A lysine on a helix near the end of the target chain stood out in this site, its positive charge close to a patch of phenylalanine, leucine and methionine side chains. The target was a ribosomal protein of the L7Ae family from Clostridia, possibly a single domain of it, and the binder was a nanobody. Every structure described here, and every gain, loss or tie, came from calculation and not from measurement.

The target sequence was: MNEKILSFLGLARRAGRLSLGFDPAVDAMIHGRSRLLLLCNDLSERSRSKILKIVERTKTETISLNISMNEVGMAIGKTSGIISVDDEGFAKKLVMLCNDMTGGN

The starting nanobody sequence was: QVQLVESGGGSVQPGGSLRLSCVVSGYNITIDDAGWFRQVPGKGLEWVSGIDPEHGFTYYADSVKGRFTISQDNAKNTVYLQMNSLKPEDTAMYYCAAEAEDLITGRYHVYWGKGTQVTVSS

Predicted starting complex, target first:
């Protein structure tokens, strides 16, 4: 459920465990802090293509959300189409939440 | 309507132990995640630990890993933080936080307690 994912992202933001936007996420990925990359469903193709090149190089686990940038902005107080989760525990929880919604692809 | 009440704070010497409790009460809610944050006066809120009892996850800030243990007693709607090997740097106001689904509206909210003081000093 998108609301559960959004609420948990809010908690992760308050815990200081998110890097938001292209440049902070790339910094986290390159320096090994990133544990999970989340991409909003309305991220531009240009931005998506650029970040995925970094994902390929760093082998960062990545999930495409069925959640818009506006929904993220409402939940965490900053509109962003690219979210790096910089903590193993928060990342594992978010992966499970995303898998629960998709029926375990 | 939803209340989080912390207890178990106090003063101890370095190397000592404390156990914090957070009792969650309210109607028509389901607690999903719970956790602890702390704050030193004049500084920002620092995350300490979290628990997801449904999926069996516990997670900790690096500064407390190996020393603190979070747990939950579902029968009492209580979250615990066992704090061992306490250091002066652990001195802070400790806040319980819980993420809960309102069963009537289906919305998720984060609820906070009022805090309990932990002081570690010689």
């Amino acid at each position: 459920m998108n609301e559960k994912i959004l609420s948990f992202l809010g908690l992760a933001r308050r815990a200081g465990r998110l890097s938001l936007g292209f440049d902070p996420a790339v910094d986290a990925m390159i320096h090994g802090r990133s544990r999970l990359l989340l991409l909003c469903n309305d991220l531009s193709e240009r931005s998506r293509s650029k970040i995925l090149k970094i994902v390929e190089r760093t082998k960062t686990e990545t999930i495409s959300l069925n959640i818009s940038m506006n929904e993220v902005g409402m939940a965490i107080g900053k509109t962003s189409g690219i979210i790096s989760v910089d903590d193993e525990g928060f990342a594992k929880k978010l992966v499970m939440l995303c898998n629960d919604m998709t029926g375990g692809n | 309507q939803v209340q989080l009440v912390e207890s178990g704070g106090g003063s101890v010497q370095p190397g000592g132990s404390l156990r914090l409790s957070c009792v969650v009460s309210g109607y028509n809610i389901t607690i999903d995640d719970a956790g602890w944050f702390r704050q030193v006066p004049g500084k920002g809120l620092e995350w300490v630990s979290g628990i997801d009892p449904e999926h069996g996850f516990t997670y900790y800030a690096d500064s407390v890993k190996g020393r603190f243990t979070i747990s939950q007693d579902n029968a009492k709607n209580t979250v615990y933080l066992q704090m061992n090997s306490l250091k002066p740097e652990d001195t802070a106001m400790y806040y319980c936080a819980a993420e809960a689904e309102d069963l009537i509206t289906g919305r998720y909210h984060v609820y906070w307690g009022k805090g309990t003081q932990v002081t570690v000093s010689s």

Residues were numbered sequentially along each chain, without an antibody numbering scheme. The lysine, Lys93, initially met acidic side chains from the nanobody's CDR1 and CDR2 loops. CDR3 lay by the target's first helix, and the framework residues Phe37, Trp47 and Trp112 covered the region around the target's Arg14 and Ala15. Each mutant was compared with the parent sequence, meaning the best design up to that point.

The first mutant combined D33L in CDR1 with Y59R in CDR2. Asp33 had rested on the target's Phe8 and formed a salt bridge with Lys93, while Tyr59 had lain against Phe8 and Gly89. The predicted outcome for engagement of the target was a loss. No reliable binding arrangement emerged. Removing an acid and adding a base near a lysine may have been unfavorable, but the two effects could not be separated.

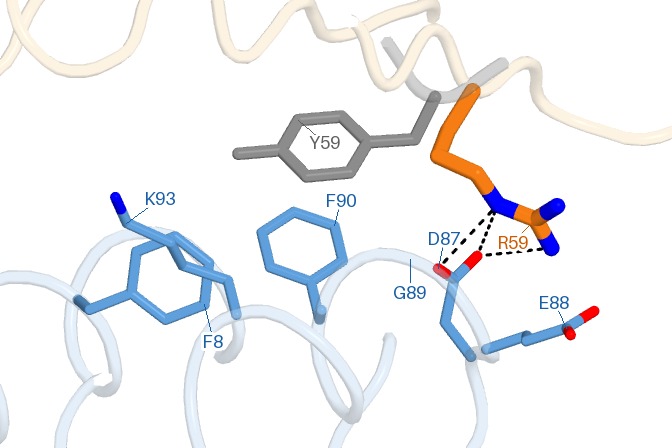
Y59R near the target's Phe8, Gly89, Phe90 and Lys93, with the old side chain in gray, the new one in orange and target residues in blue. Throughout, dashed lines are the polar contacts of just the one model drawn; the discussion ignores those that don't recur across predictions.

H55Y enlarged a CDR2 histidine that leaned on the target's Met96. In binding terms, the mutant was predicted to be impaired. Its position on the target was uncertain, so whether the larger ring had failed to fit remained unknown.

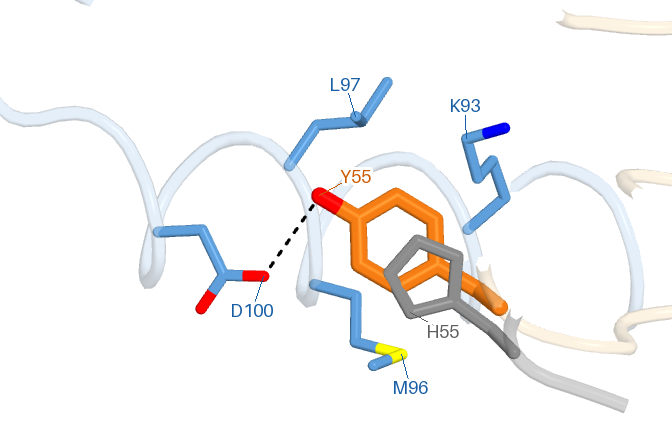
H55Y with the target's Lys93, Met96, Leu97 and Asp100.

F57Y and E101Y came together. Phe57 in CDR2 had lain across the target's Lys92, Lys93 and Met96, whereas Glu101 in CDR3 had no lasting contact. Predicted affinity went down, and the complex could not be modelled with confidence. A hydroxyl may have been awkward among those side chains, although E101Y could equally have been responsible.

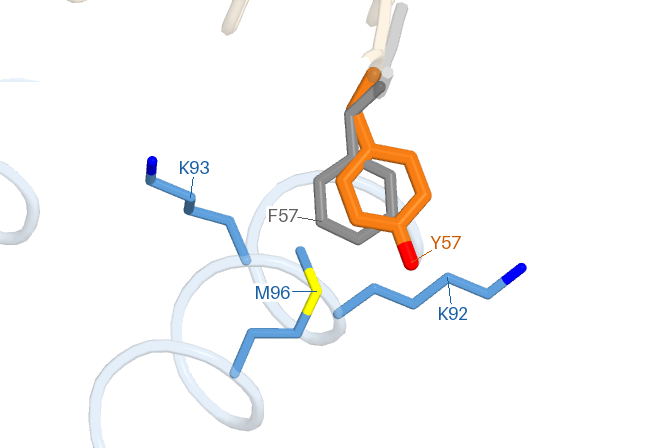
F57Y with the target's Lys92, Lys93 and Met96.

D32G was paired with E101D. Asp32 in CDR1 had formed salt bridges with the target's Lys4 and Lys93, and Glu101 had no regular partner. The computed call for the pair was weaker binding, with no dependable placement of the nanobody. Glycine both removes the charge and loosens a loop, making D32G the likelier cause, though it was not tested alone.

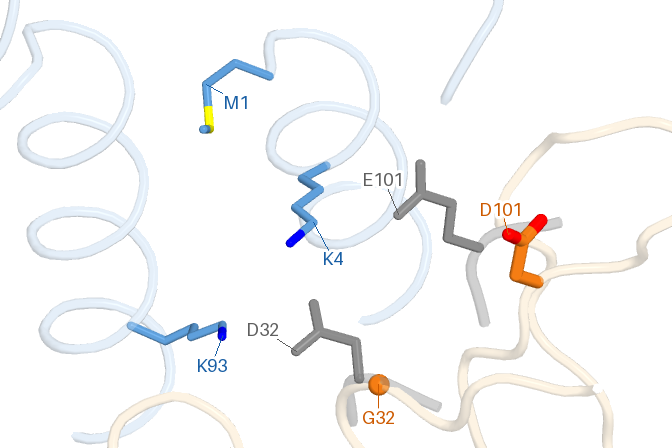
D32G and E101D, with the target's Met1, Lys4 and Lys93.

Y59S by itself removed the CDR2 ring that touched the target's Phe8 and Gly89. Here the substitution lowered predicted binding, and the model settled on no clear orientation. A glycine leaves a helix surface open to a flat ring, and serine was probably too small to cover it.

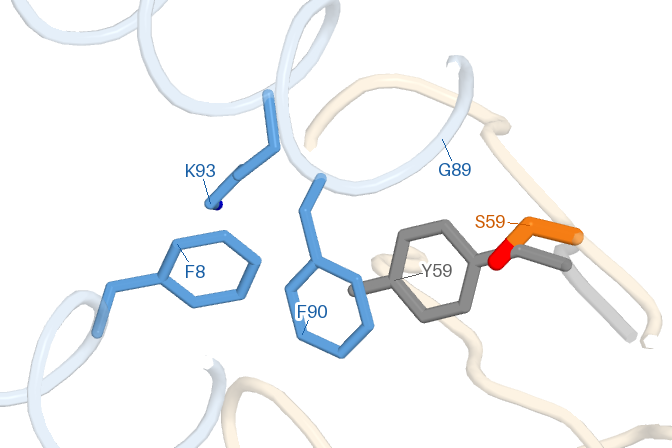
Y59S with the target's Phe8, Gly89, Phe90 and Lys93.

D33E kept the charge but lengthened the nanobody side chain that met the target's Phe8 and Lys93. The computed result for target engagement was a loss. With no trustworthy complex to inspect, one could only infer that charge was not sufficient and that space beside Phe8 might be limited.

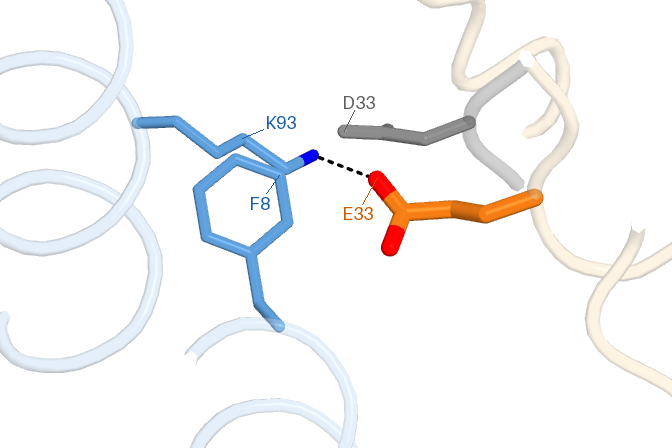
D33E with the target's Phe8 and Lys93.

F57T put a small, branched residue in place of the CDR2 ring spanning the target's Lys92, Lys93 and Met96. Binding was modelled as impaired, and the docking was ambiguous. Lysine has a long hydrocarbon stem beneath its charge, and threonine presumably could not cover such stems as phenylalanine had.

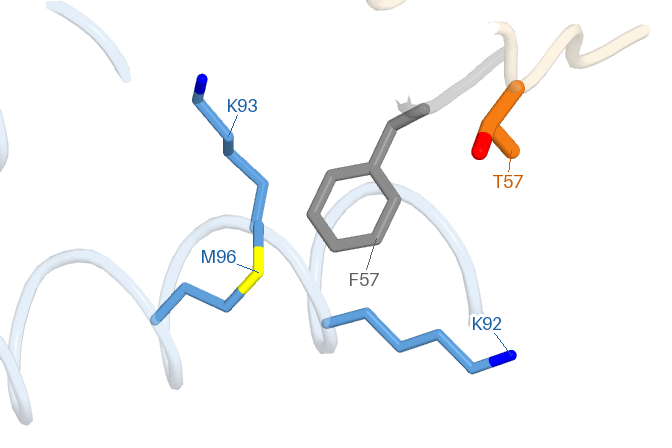
F57T with the target's Lys92, Lys93 and Met96.

G106H added a side chain at a CDR3 position that only grazed the target's Glu3. Predicted affinity stayed about the same. His106 found no consistent partner, suggesting a position outside the working interface, and the substitution was not kept.

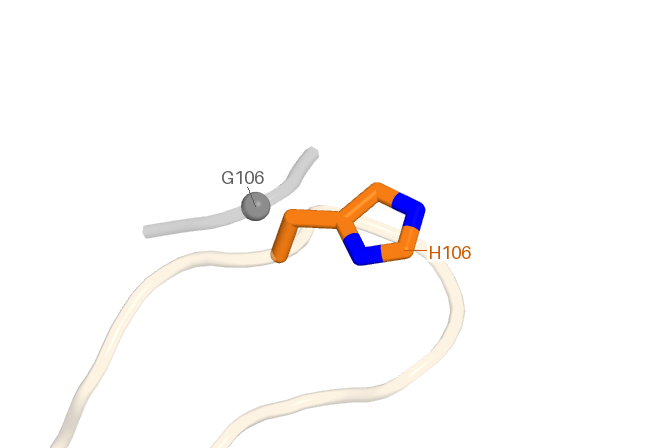
G106H, with no target residue near enough to be drawn.

D52Y and F57Q both altered CDR2. Asp52 had pressed against the target's Lys93 and paired with its charge, and Phe57 had covered Lys92, Lys93 and Met96. The prediction for this mutant was that binding was down. No convincing complex formed in the model. Giving up either the salt bridge or the nonpolar cover could have accounted for this.

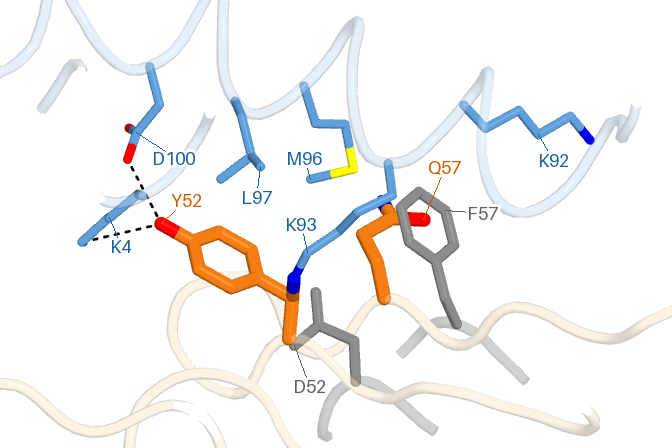
D52Y and F57Q with the target's Lys4, Lys92, Lys93, Met96, Leu97 and Asp100.

Y108T shrank a CDR3 residue that lay along the target's Glu3 and Lys4. This lowered computed binding and left the nanobody without a well-defined position. The broad ring probably supplied a surface against the start of the helix that threonine could not match.

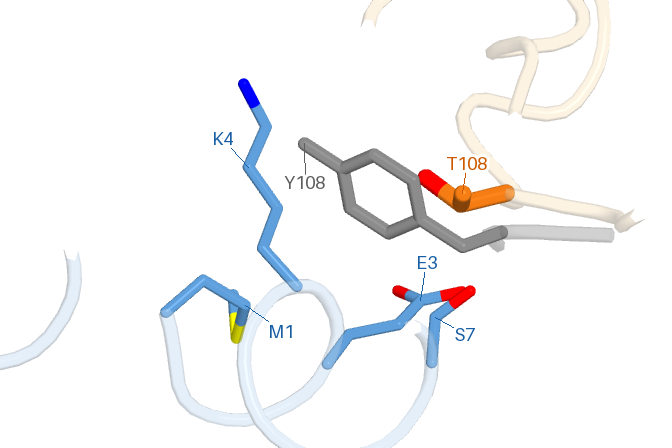
Y108T with the target's Met1, Glu3, Lys4 and Ser7.

E99V replaced a CDR3 glutamate that was hydrogen-bonded to the target's Ser7. The predicted outcome for engagement was a large improvement. Val99 nestled against Ser7, Phe8 and Leu11. Elsewhere, the nanobody's Asp32 gained a backbone hydrogen bond with Lys93 and its Asp33 packed against that lysine, although its Glu54 came near the like charge of the target's Asp100. Burying a carboxylate beside nonpolar residues is costly, and valine probably removed that cost while filling the space. This mutant became the parent sequence.

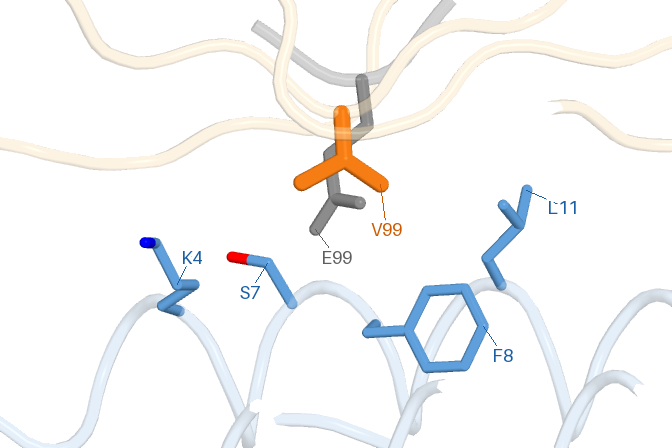
E99V with the target's Lys4, Ser7, Phe8 and Leu11.

D33N neutralized the CDR1 aspartate, which now touched the target's Phe8 and Lys93 and still paired with the lysine's charge. For binding, the mutant was predicted to be improved. Asn33 kept only the Phe8 contact. Since the nanobody's Asp32 and Asp52 were available to Lys93, the lost salt bridge may have been dispensable, and a neutral group of the same size may have sat more easily beside the ring. D33N joined the parent sequence.

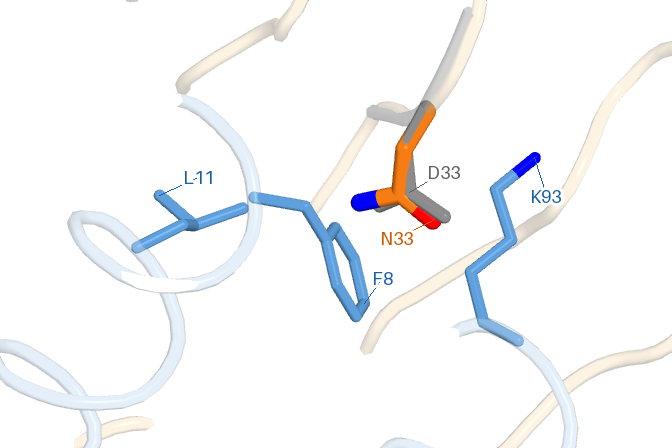
D33N with the target's Phe8, Leu11 and Lys93.

N28G and V110I followed. Asn28 in CDR1 had no persistent contact, and Val110 in CDR3 touched the target's Ser7. Expected affinity remained about level. Gly28 stayed out of the interface, while Ile110 reached the target's Gly10 and Leu11 instead, apparently trading one contact surface for another. Neither substitution was retained.

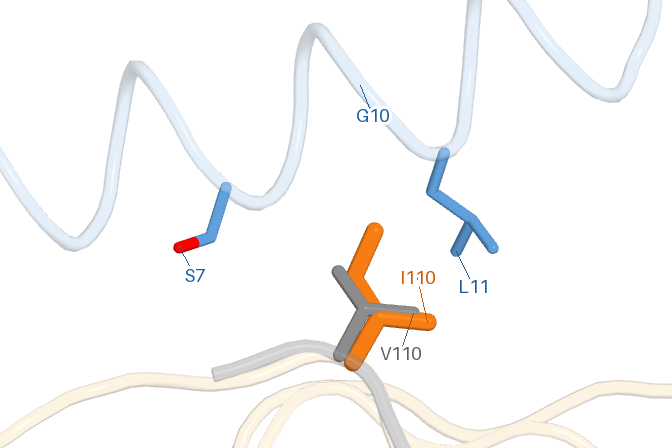
V110I with the target's Ser7, Gly10 and Leu11.

H55Y was then made in the parent sequence carrying Val99 and Asn33, where His55 still rested on the target's Met96. The computed call was that binding was sharply down. Tyr55 touched only Met96, and the framework's Trp112 lost contact with the target's Leu11. The larger ring may have nudged the nanobody out of position without gaining anything, though these contacts hardly explained so large a drop.

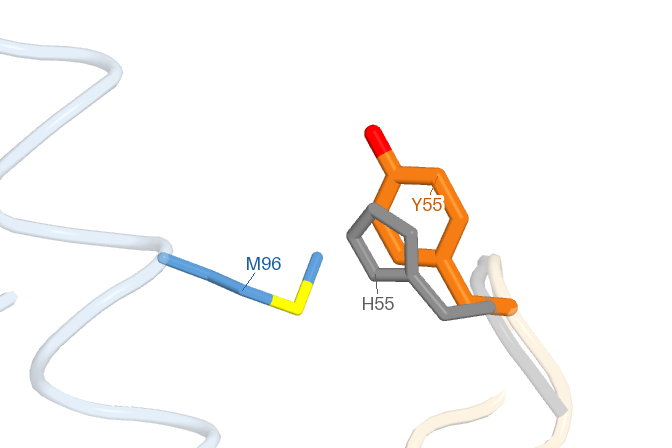
H55Y with the target's Met96.

P53A in CDR2 and A100V in CDR3 changed two nanobody residues with no sustained target contact. Together they raised predicted binding. Neither new residue engaged the target consistently, so contacts offered no explanation. An effect on loop shape was possible, but could not be assigned to either substitution. Both entered the parent sequence.

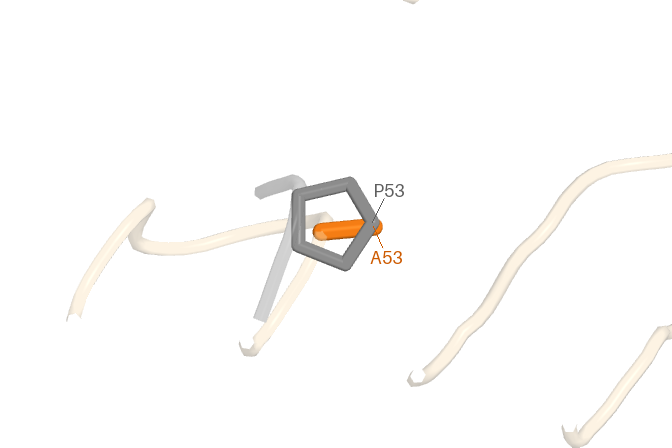
P53A, with no target residue within drawing range.

H55Y was next combined with H109P. His55 lay on the target's Met96, and His109 in CDR3 only brushed Ser7. The modelled outcome for engagement was an improvement, and both were carried forward. Tyr55 now packed against the target's Lys93, Met96, Leu97 and Asp100, with hydrogen bonds to the Met96 backbone and to Asp100. Pro109 made no stable contact.

The surroundings shifted too. The nanobody's Glu54 gained salt bridges with Lys4 and Lys93, and Asn33 met Lys93. Its Asp32 lost the Lys4 salt bridge and the backbone hydrogen bond with Lys93, and Phe57 left Met96. Because H55Y alone had twice lowered predicted binding, its fit presumably depended on context, supplied by Pro109, by the earlier Ala53 and Val100, or by some combination.

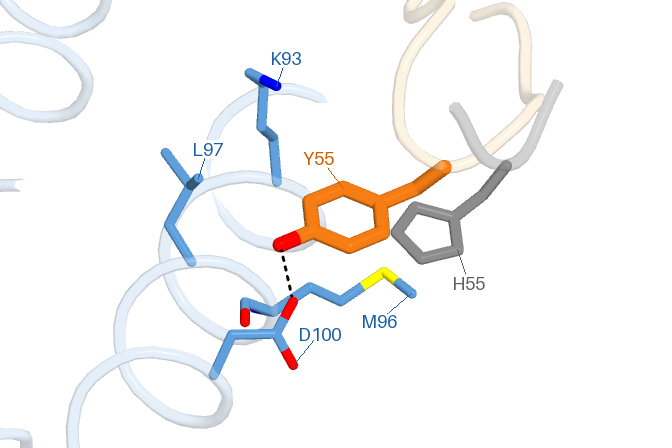
H55Y with the target's Lys93, Met96, Leu97 and Asp100.

Y55F removed the hydroxyl from that CDR2 ring, which touched the target's Lys93, Met96, Leu97 and Asp100 and hydrogen-bonded to Met96 and Asp100. Binding was predicted to be essentially unchanged. Phe55 kept the packing on Lys93, Met96 and Leu97 but lost Asp100 and the hydrogen bonds. In this setting the ring therefore seemed to matter more than its hydroxyl. The parent sequence kept tyrosine.

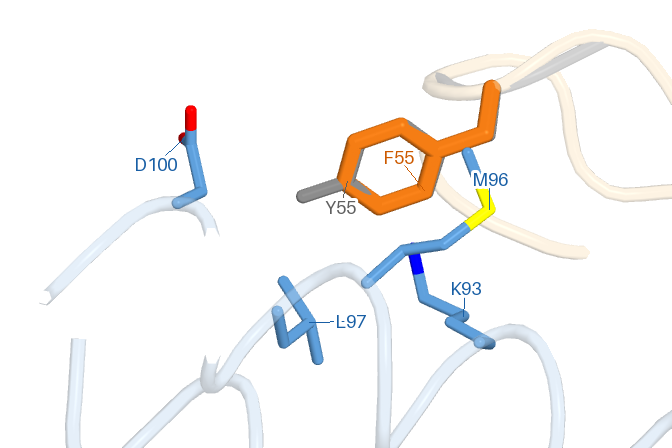
Y55F with the target's Lys93, Met96, Leu97 and Asp100.

V99I added a carbon to the CDR3 valine, which by then touched the target's Ser7 and Leu11. Predicted affinity held roughly steady. Ile99 also reached Phe8, while the nanobody's Asp32 stopped packing against Lys4. The patch apparently accepted either branched nonpolar residue, and valine stayed.

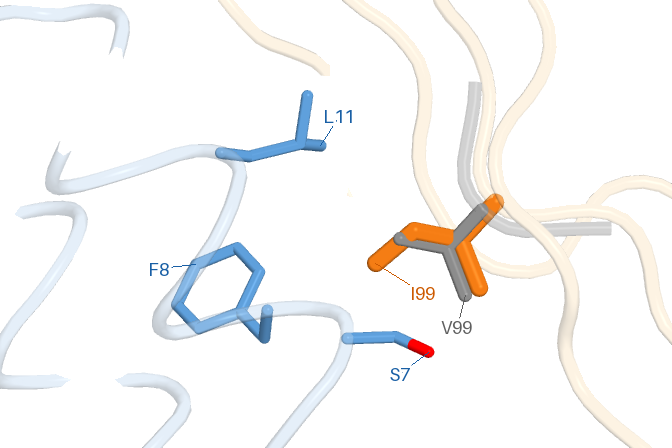
V99I with the target's Ser7, Phe8 and Leu11.

N33R placed a long, basic side chain where the CDR1 asparagine met the target's Phe8 and Lys93. The computed verdict was that binding fell steeply, and no credible complex was obtained. Arginine probably crowded the site and repelled Lys93, consistent with the poor showing of the longer glutamate there. Asn33 was retained.

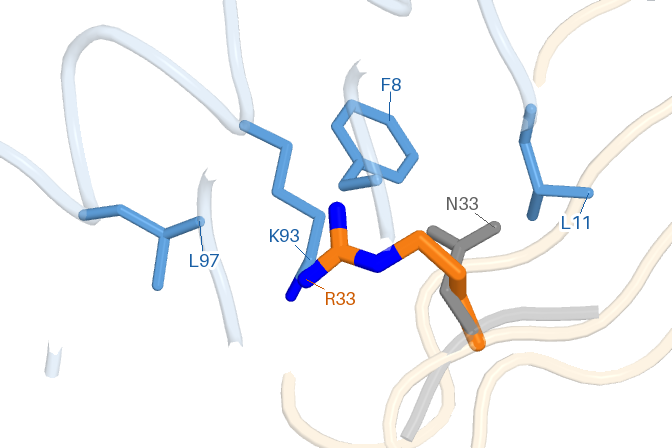
N33R, laid onto the earlier design's pose, with the target's Phe8, Leu11, Lys93 and Leu97.

The best design overall carried D33N, P53A, H55Y, E99V, A100V and H109P. It was predicted to bind far better than the starting nanobody, and its interface was modelled with confidence.

Its sequence was: QVQLVESGGGSVQPGGSLRLSCVVSGYNITIDNAGWFRQVPGKGLEWVSGIDAEYGFTYYADSVKGRFTISQDNAKNTVYLQMNSLKPEDTAMYYCAAVVEDLITGRYPVYWGKGTQVTVSS

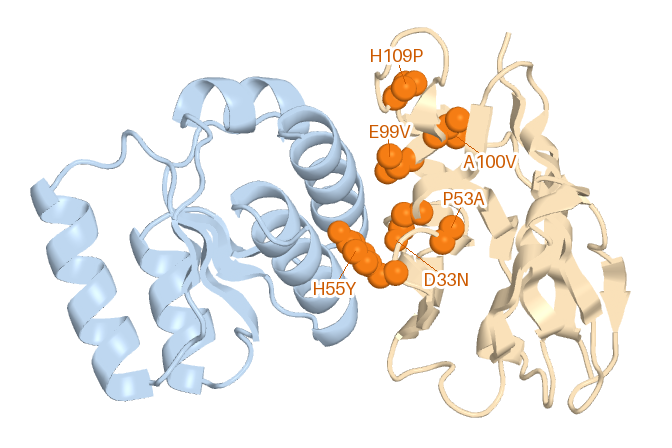
The whole final complex, with the target in pale blue, the nanobody in pale orange and the side chains that differ from the start as orange spheres.

Against this target, the predictions favored a branched nonpolar residue at nanobody position 99, facing Ser7 and Leu11, and a compact, neutral asparagine at 33, between Phe8 and Lys93. The best model surrounded the target's Lys93 with acids at 32, 52 and 54, though none was tested alone. Phenylalanine at 57 and tyrosine at 59 were favored along the target's Gly89 to Lys93, as was tyrosine at 108 beside Lys4. At 55, tyrosine or phenylalanine suited the target's Met96 and Leu97, but only in the setting of the later loop substitutions. The untested framework aromatics Phe37, Trp47 and Trp112 completed the interface around the target's Arg14 and Ala15. The predictions argued against a carboxylate at 99, long charged side chains at 33, small polar replacements for the rings at 57, 59 and 108, and tyrosine at 55 without a loop context that accommodated it.